# Side-chain replacements in an antibody Fv directed at an ABM domain-containing protein

A glutamate on one of the target's helices, ringed by backbone hydrogen bonds from the antibody's CDR-H2 loop, was the most distinctive residue of the starting site. The target was an ABM domain-containing protein from the Bacteroidota/Chlorobiota group, possibly a single domain of it. All structures and outcomes reported here are predictions from a structural model, unverified by measurement.

Target sequence: MNRILFQINYDVFPDKREEYIQTIKELESYMRSHTDHNYMVVEDKNKTNSFTEVYILKDEAEFDGMEDEMDDTIYSLTTKILSQYVVDGKTRYSTFYEVN

Starting Fv: VH: DVQLQESGPSLVKPSQTLSLTCSVTGDSGSFLYFSWIRKFPGNRLEYMGYVGLLGKTGYNPSLKSRISITRDTSKNQYYLDLNSVTTEDTATYYCANEYQGYWGQGTLVTVSA VL: DIVLTQSPATLSVTPGNSVSLSCRASQSVGDLLHWYQQKSHESPRLLIKAADMRASGIPSRFSGSGSGTDFTLSINSVETEDFGMYFCQQLEQLPPTFGGGTKLEIK

Structure prediction before any mutation:
């Protein structure tokens, strides 16, 4: 089974950095309590305020089921991040298969 | 930049299926969630439904028995099918990305005998 | 689904005067409420995001306030280009529903 790496990258306004970090930590904590996904949030070493949400999923079935775990809490926290903290609300995503 | 463009027929007969396409160009970040919204002649907006990255849909309950929203990732296109239309379905139809606030220019569809 | 009720349905105003438009939610939406302007034959234009944040390029005469269930869009010194429809939308939960709209028209 090939694992799947799914990434969501965006830029955060410098003056919203602290609010963003508090909100993304709340989302991370909620996801840890309500999902089994291997999830982390990282910042680009060479670009301050460029953040990436990283999911490592065990197989295609877990990836296909990601959207089924969307609830009102995850939706509202994600909407808050994208509408208030993310430059232009602009996100970039990518999906990779592990090479075996 | 992301651009959204609706296409499809401007005239549909009652009892037929209304089929529309939304074509998306530009930055790929705009396709996490994709929505169809319509505006009636009385200037009321109605949220019709969405399709997510992985194909999960959520529909307005008032349309649930008649609506289908799908996507084709290889073409970066999103589709609306509304079955069994009546004159009450005459509206301007928009595709939109709720996360980023992008809207298509809209397409007027008239349902008339 | 969260129901948004906008009032009044129609608001007639003489240019130069100020107005306030109301949006009330059937349950709390926190601050996740957007305001749009829509003129005839145009796509909706985002005015205010997150209850009180003016979108890029929006004149300072537009302002938003409120949280929870009660929200207000204020237009200070209405100009002739401001006439049209105004909608609120909640983004607290799926589906992200719209209000019924307020028509701003010349008195």
């Amino acid at each position: 089974m090939n694992r799947i790496l799914f990434q969501i990258n965006y830029d955060v306004f410098p003056d919203k950095r602290e609010e963003y970090i508090q909100t993304i930590k709340e989302l991370e904590s909620y996801m840890r309590s309500h999902t089994d996904h291997n999830y982390m949030v990282v910042e680009d070493k060479n670009k301050t305020n460029s953040f990436t949400e990283v999911y490592i999923l065990k197989d295609e079935a877990e990836f296909d089921g990601m959207e089924d775990e969307m609830d009102d809490t995850i939706y509202s926290l994600t909407t808050k991040i994208l509408s208030q903290y993310v430059v232009d609300g602009k996100t970039r995503y990518s999906t990779f298969y592990e090479v075996n | 930049d992301v651009q959204l463009q609706e296409s499809g027929p401007s005239l549909v007969k009652p009892s037929q299926t209304l089929s529309l396409t939304c074509s998306v160009t530009g930055d790929s970040g705009s396709f996490l969630y994709f929505s169809w919204i319509r505006k009636f002649p009385g200037n009321r907006l109605e949220y019709m439904g969405y399709v997510g990255l992985l194909g999960k849909t959520g529909y307005n309950p008032s349309l649930k028995s008649r609506i289908s929203i799908t996507r084709d990732t290889s073409k970066n296109q999103y589709y609306l099918d509304l079955n069994s239309v009546t004159t009450e379905d005459t509206a301007t139809y928009y595709c939109a990305n709720e996360y980023q606030g992008y809207w298509g220019q809209g397409t007027l569809v008239t349902v008339s005998a | 689904d969260i129901v948004l009720t906008q009032s009044p349905a129609t608001l007639s105003v003489t240019p130069g005067n100020s107005v306030s438009l109301s949006c009330r939610a059937s349950q709390s939406v926190g601050d996740l409420l957007h305001w749009y302007q829509q003129k005839s034959h145009e796509s909706p234009r985002l005015l205010i995001k997150a209850a009180d944040m003016r979108a890029s390029g929006i004149p300072s005469r537009f302002s938003g306030s409120g949280s929870g269930t009660d929200f207000t869009l204020s237009i200070n010194s209405v100009e002739t280009e401001d006439f049209g429809m105004y909608f609120c939308q909640q983004l607290e939960q799926l589906p992200p529903t719209f209000g019924g709209g307020t028509k701003l028209e010349i008195k």

Numbering runs sequentially along each chain rather than by an antibody scheme. Each round modified the parent sequence, meaning the best design up to that point, and was compared with it.

## 1. Heavy-chain F31V

Heavy-chain Phe31, in CDR-H1, only grazed the target's Tyr93. In the F31V variant, the predicted interaction with the target was weakened, and the parent sequence was retained. The variant could not be placed reliably on the target. So marginal a contact does not explain the loss, although the ring may have supported the loop's shape.

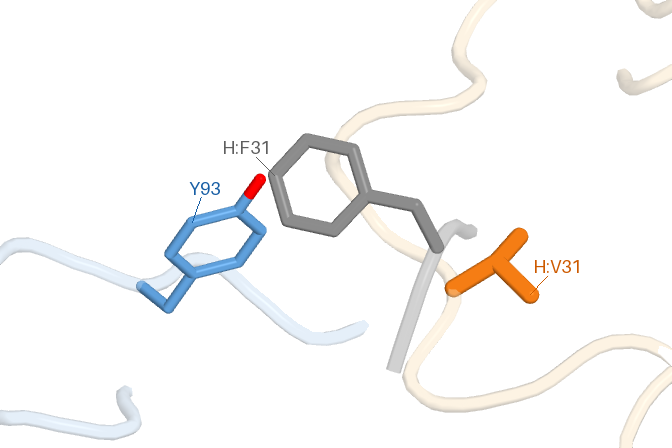
Heavy-chain F31V beside target Tyr93, with the old side chain in gray, the new one in orange and target residues in blue. These views use one predicted model apiece and draw its polar contacts as dashes; some don't hold up in repeat predictions, and the text doesn't count them.

## 2. Heavy-chain G52L

Heavy-chain Gly52, in CDR-H2, lay at the margin of the target's Glu67. The computed outcome of G52L for engagement of the target was an improvement, and the replacement was carried forward. Leucine packed against target Glu67 and Met70, probably filling space that glycine had left empty. Heavy-chain Tyr33 also reached target Tyr75 and the heavy-chain Gly55 backbone hydrogen-bonded to Glu67, while heavy-chain Leu32 left target Tyr93.

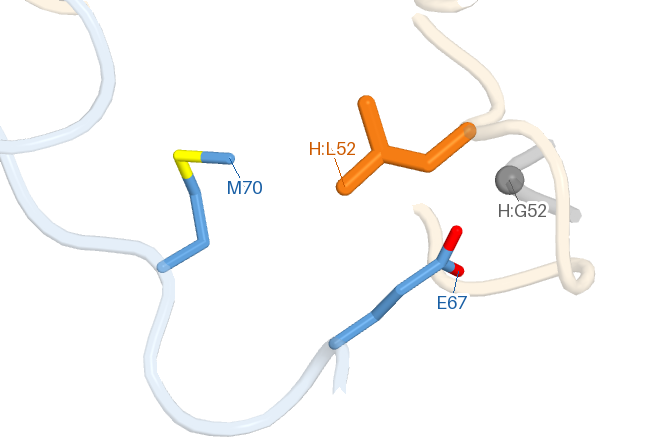
Heavy-chain G52L with target Glu67 and Met70.

## 3. Light-chain D31G

Light-chain Asp31, in CDR-L1, hydrogen-bonded to the target's Gln84. With D31G introduced, the predicted affinity held about steady, and the replacement was not adopted. Glycine kept only a faint contact with Gln84, suggesting that the hydrogen bond had contributed little, as is common where water competes for polar groups.

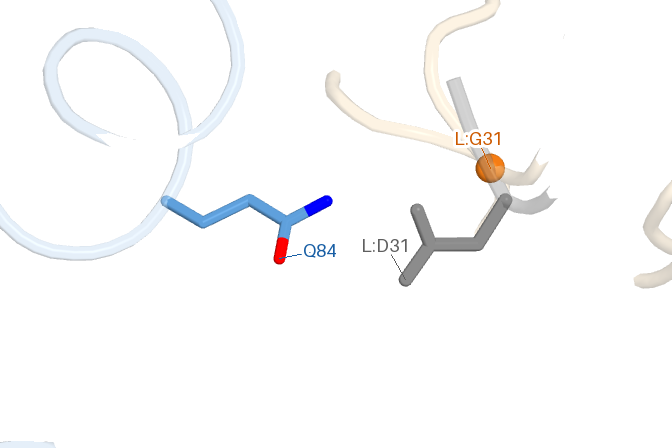
Light-chain D31G with target Gln84.

## 4. Heavy-chain Y99H

Heavy-chain Tyr99, in CDR-H3, rested against the target's Leu82. Relative to the parent sequence, Y99H strengthened the modelled association and was kept. Histidine preserved the Leu82 contact and both packed against and hydrogen-bonded to target Thr79. The smaller ring appeared to place a nitrogen within reach of the threonine, which may have outweighed the loss of a backbone hydrogen bond from heavy-chain Ser30 to target Thr91.

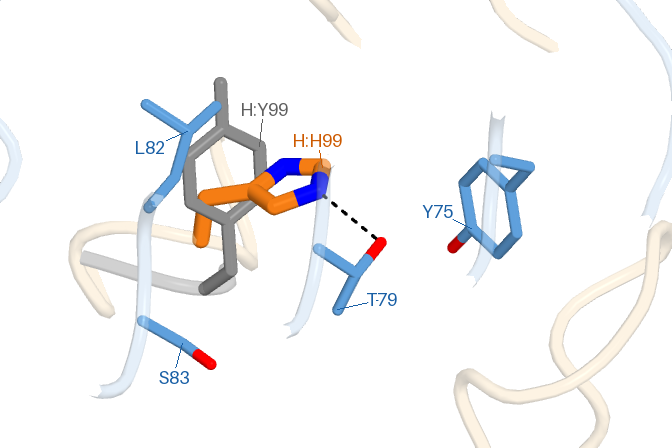
Heavy-chain Y99H with target Tyr75, Thr79, Leu82 and Ser83.

## 5. Heavy-chain G55F

Heavy-chain Gly55, in CDR-H2, made a backbone hydrogen bond to the target's Glu67. Under G55F, predicted binding was far worse, and the variant was discarded. Phenylalanine found no stable partner and the pose shifted. Heavy-chain Leu52 and Leu53 lost their contacts with Glu67, and heavy-chain Tyr33 left target Met70. New packing by heavy-chain Leu32 and Leu54, on target Ile8, Thr91 and Phe6, did not compensate. The loop probably could not accommodate a bulky aromatic residue here.

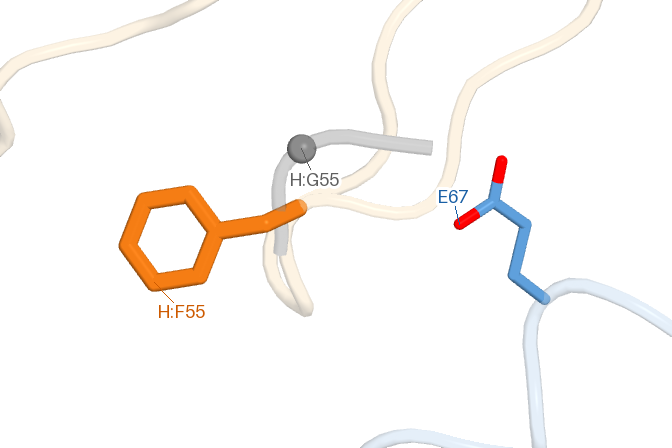
Heavy-chain G55F with target Glu67.

## 6. Light-chain L91R

Light-chain Leu91, in CDR-L3, packed against the target's Thr79. When the binder was modified through L91R, its predicted affinity fell, so leucine stayed. Arginine lay against target Tyr75 instead, and although heavy-chain Tyr33 gained contact with target Leu82, the hydrogen bond from heavy-chain His99 to Thr79 disappeared. The long, charged side chain likely disturbed the fit of both chains around that threonine.

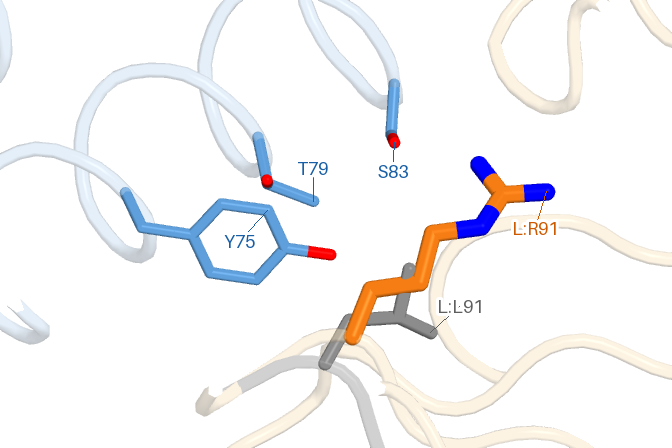
Light-chain L91R with target Tyr75, Thr79 and Ser83.

## 7. Heavy-chain L54D

Heavy-chain Leu54, in CDR-H2, packed against the target's Phe63, Met66 and Glu67, and its backbone hydrogen-bonded to Glu67. In the L54D variant, the predicted interaction was greatly weakened, and the parent sequence stood. No dependable pose emerged. Aspartate would have put a negative charge on a hydrophobic patch and beside a glutamate, a plausible cause of the loss.

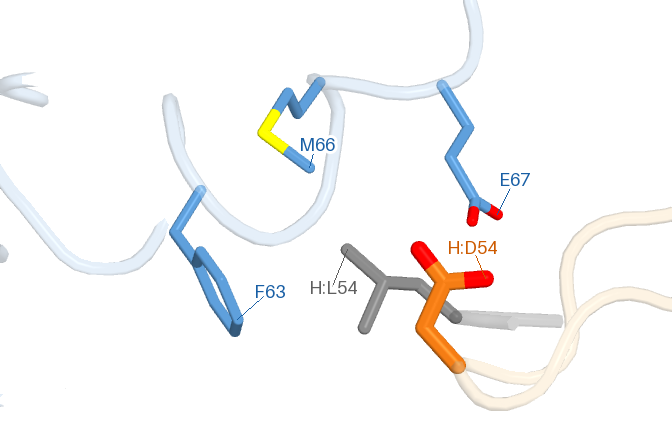
Heavy-chain L54D, laid onto the earlier design's pose, with target Phe63, Met66 and Glu67.

## 8. Heavy-chain L32P

Heavy-chain Leu32, in CDR-H1, by now lay against the target's Leu82. The computed outcome of L32P was essentially no change, and it was not carried forward. Proline packed on target Tyr93, while heavy-chain Tyr33 took up contact with Leu82. One nonpolar arrangement seemed to have been exchanged for an equivalent one.

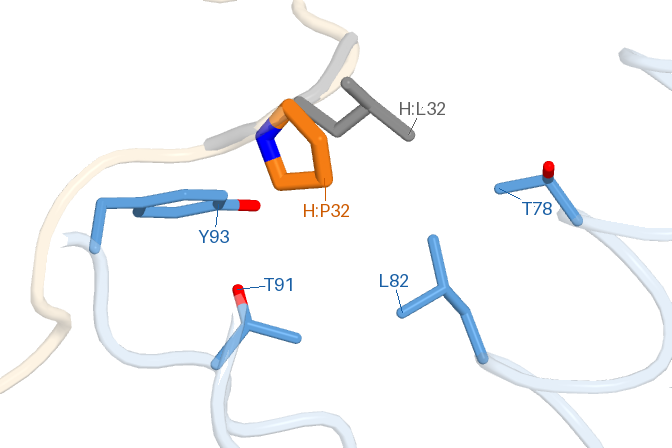
Heavy-chain L32P with target Thr78, Leu82, Thr91 and Tyr93.

## 9. Heavy-chain Y50P and light-chain L94I

Heavy-chain Tyr50, in CDR-H2, brushed the target's Met70. Light-chain Leu94, in CDR-L3, packed on target Tyr75 and made a backbone hydrogen bond to target Asp72. With Y50P and L94I introduced, predicted affinity fell, and neither was kept. Isoleucine reproduced the leucine's contacts, whereas proline made no lasting contact. Heavy-chain Tyr33 lost Met70, and heavy-chain Leu52 and Leu53 lost target Glu67. Proline may have distorted CDR-H2, but the replacements were not tested separately.

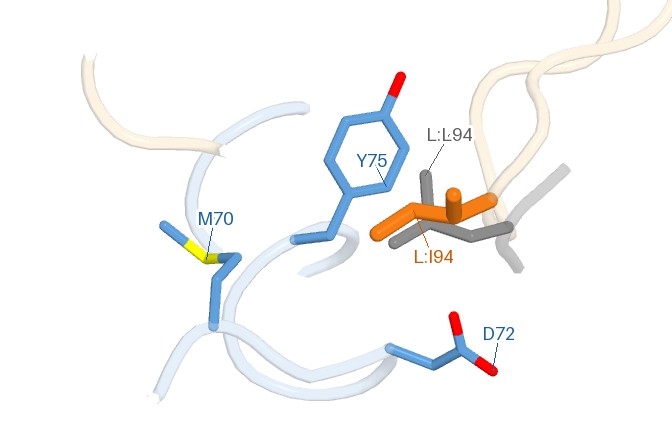
Light-chain L94I with target Met70, Asp72 and Tyr75.

## 10. Heavy-chain L52Q

Heavy-chain Leu52 packed against the target's Glu67 and Met70. Relative to the parent sequence, L52Q weakened the modelled association and was set aside. Glutamine made no persistent contact. Heavy-chain Leu54 lost target Met66, heavy-chain Gly55 its bond to Glu67, and light-chain Lys49 its bond to the target Ser83 backbone, although the bond from heavy-chain Ser30 to target Thr91 returned. Since leucine outperformed both glycine and glutamine, the position appeared to need nonpolar bulk rather than size alone.

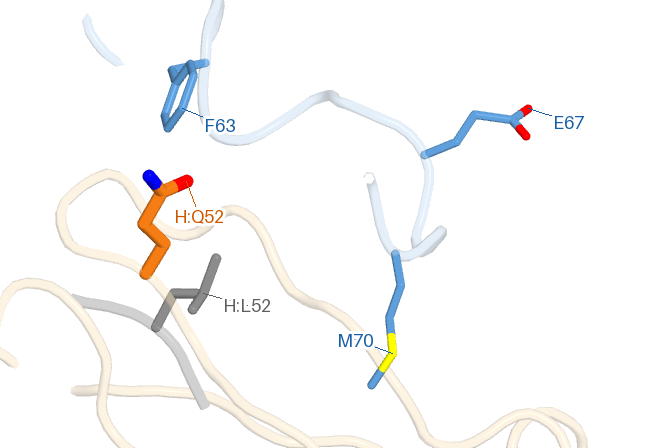
Heavy-chain L52Q with target Phe63, Glu67 and Met70.

## 11. Heavy-chain G55N

Heavy-chain Gly55 still hydrogen-bonded through its backbone to the target's Glu67. Under G55N, predicted binding was largely unaffected, and glycine was retained. Asparagine made only slight contact with Glu67, and heavy-chain Tyr33 gained target Leu82, so the hydrogen bond seemed dispensable. Asparagine readily adopts backbone angles typical of glycine, which may explain why it was tolerated where phenylalanine was not.

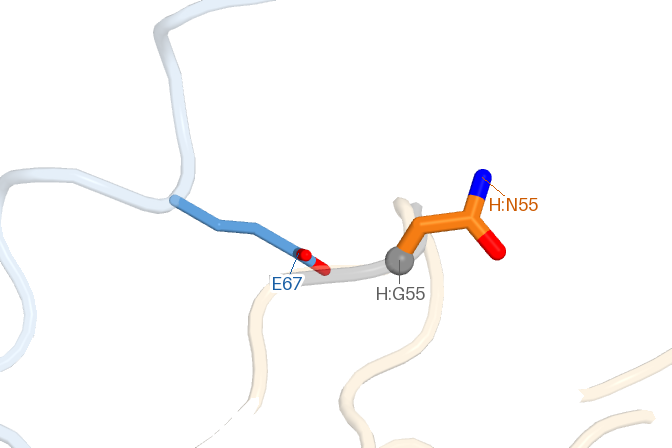
Heavy-chain G55N with target Glu67.

## 12. Heavy-chain Q100R and light-chain E92Q

Heavy-chain Gln100, in CDR-H3, hydrogen-bonded to the backbone of the target's Asp88 and packed on target Gly89. Light-chain Glu92, in CDR-L3, skimmed target Asp72, Tyr75 and Ser76. When the binder was modified through Q100R and E92Q, its predicted affinity rose, and both entered the parent sequence.

Arginine kept the earlier contacts and extended to target Lys90, light-chain Gln92 remained peripheral, and heavy-chain Ser30 regained its backbone bond to target Thr91. Added packing, or a more positive charge near the target's aspartates, could account for the gain. Neither replacement could be credited alone.

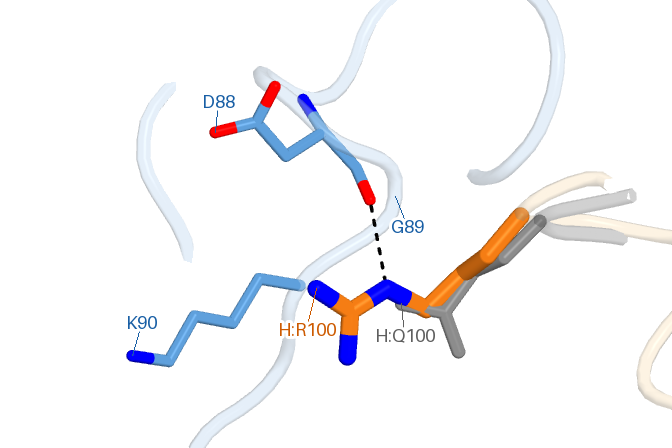
Heavy-chain Q100R with target Asp88, Gly89 and Lys90.

## 13. Light-chain Q93T

Light-chain Gln93, in CDR-L3, lay against the target's Asp72. In the Q93T variant, the predicted interaction was roughly preserved, and the parent sequence was left unchanged. Threonine made the same contact, and light-chain Leu91 additionally reached target Tyr75. A shorter polar side chain apparently served equally well.

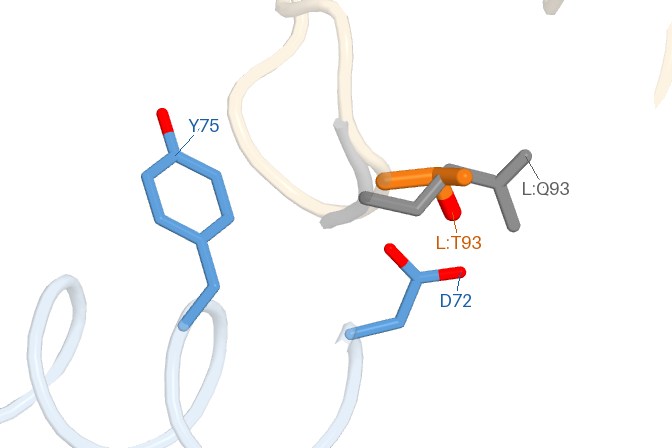
Light-chain Q93T with target Asp72 and Tyr75.

## 14. Light-chain K49T and L91S

Light-chain Lys49, a framework residue, packed on the target's Ser83 and hydrogen-bonded to its backbone, while light-chain Leu91 packed on target Thr79. The computed outcome of K49T with L91S was a large loss, and both were dropped.

Threonine scarcely reached Ser83, while serine contacted target Tyr75 and Thr79. Heavy-chain His99 lost its bond to Thr79, heavy-chain Tyr33 left Tyr75, and light-chain Gln93 left target Asp72, although heavy-chain Phe31 gained a backbone bond to target Tyr93. The shorter side chains probably loosened the fit along this helix, but their individual shares were unresolved.

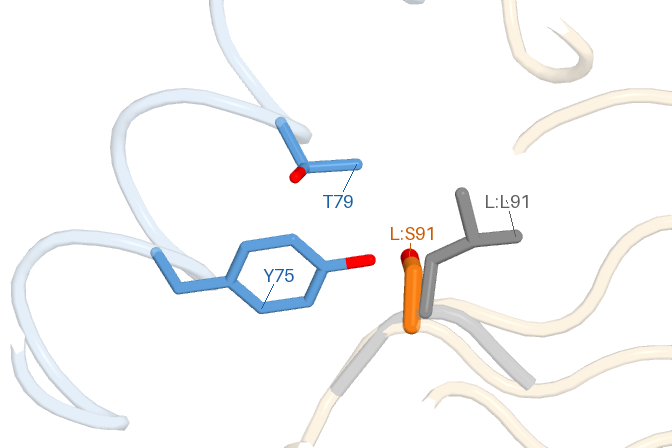
Light-chain L91S with target Tyr75 and Thr79.

## 15. Heavy-chain Y50G and L53R

Heavy-chain Tyr50 lightly touched the target's Met70. Heavy-chain Leu53, also in CDR-H2, packed on target Phe6 and Tyr93 and made a backbone hydrogen bond to target Glu67. With Y50G and L53R introduced, predicted affinity fell, and the pair was not adopted.

Glycine made no stable contact. Arginine formed a salt bridge with target Glu53, hydrogen-bonded to target Tyr55 and packed on target Met70 and Thr78. Heavy-chain Lys56 paired with target Asp64, but heavy-chain Leu52 lost Met70, and heavy-chain Leu54 traded target Phe63 and its Glu67 bond for Phe6 and Tyr55. The new contacts seemed not to repay this rearrangement of CDR-H2, to which either replacement may have contributed.

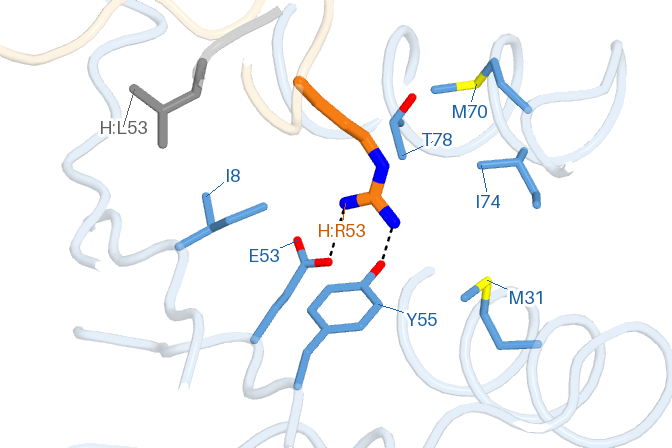
Heavy-chain L53R, with the old binder laid onto the new pose, among target residues including Glu53, Tyr55, Met70 and Thr78.

## Final design and preferences of the target

The best design came from round 12 and carried heavy-chain G52L, Y99H and Q100R with light-chain E92Q. Its predicted binding was far better than that of the starting Fv, and its interface was modelled with confidence.

Final Fv: VH: DVQLQESGPSLVKPSQTLSLTCSVTGDSGSFLYFSWIRKFPGNRLEYMGYVLLLGKTGYNPSLKSRISITRDTSKNQYYLDLNSVTTEDTATYYCANEHRGYWGQGTLVTVSA VL: DIVLTQSPATLSVTPGNSVSLSCRASQSVGDLLHWYQQKSHESPRLLIKAADMRASGIPSRFSGSGSGTDFTLSINSVETEDFGMYFCQQLQQLPPTFGGGTKLEIK

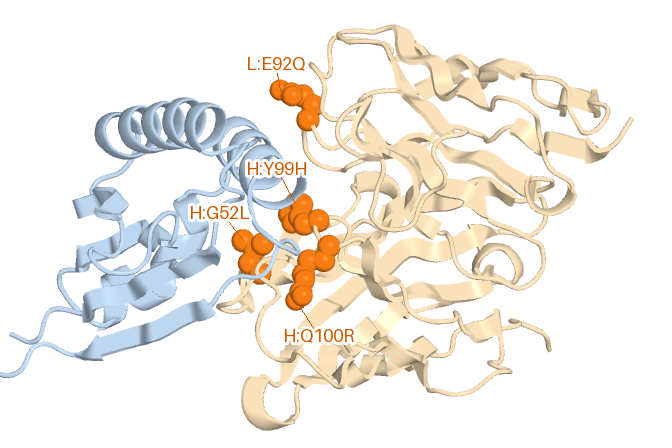
The final complex, with the target in pale blue, the binder in pale orange and side chains that differ from the start as orange spheres.

The predictions favored leucines at heavy-chain positions 52 to 54, covering target Phe6, Phe63, Met66, Met70 and Tyr93. The backbone of this loop engaged target Glu67, and heavy-chain Lys56 paired with target Asp68. Glycine or asparagine suited heavy-chain position 55.

Along the helix bearing target Thr79, they favored a compact hydrogen-bonding ring at heavy-chain position 99 beside light-chain Leu91, with light-chain Lys49 reaching target Ser83. Heavy-chain Arg100 and neutral light-chain Gln92 were favored as a pair. Light-chain positions 31 and 93 and heavy-chain position 32 tolerated the replacements tried.

The predictions argued against polar or charged side chains at the CDR-H2 leucines, an aromatic ring at heavy-chain position 55, arginine at light-chain position 91, and shortening light-chain Lys49 and Leu91 together. They also favored keeping heavy-chain Phe31 and, on the evidence of paired replacements only, heavy-chain Tyr50, although neither made much direct contact with the target.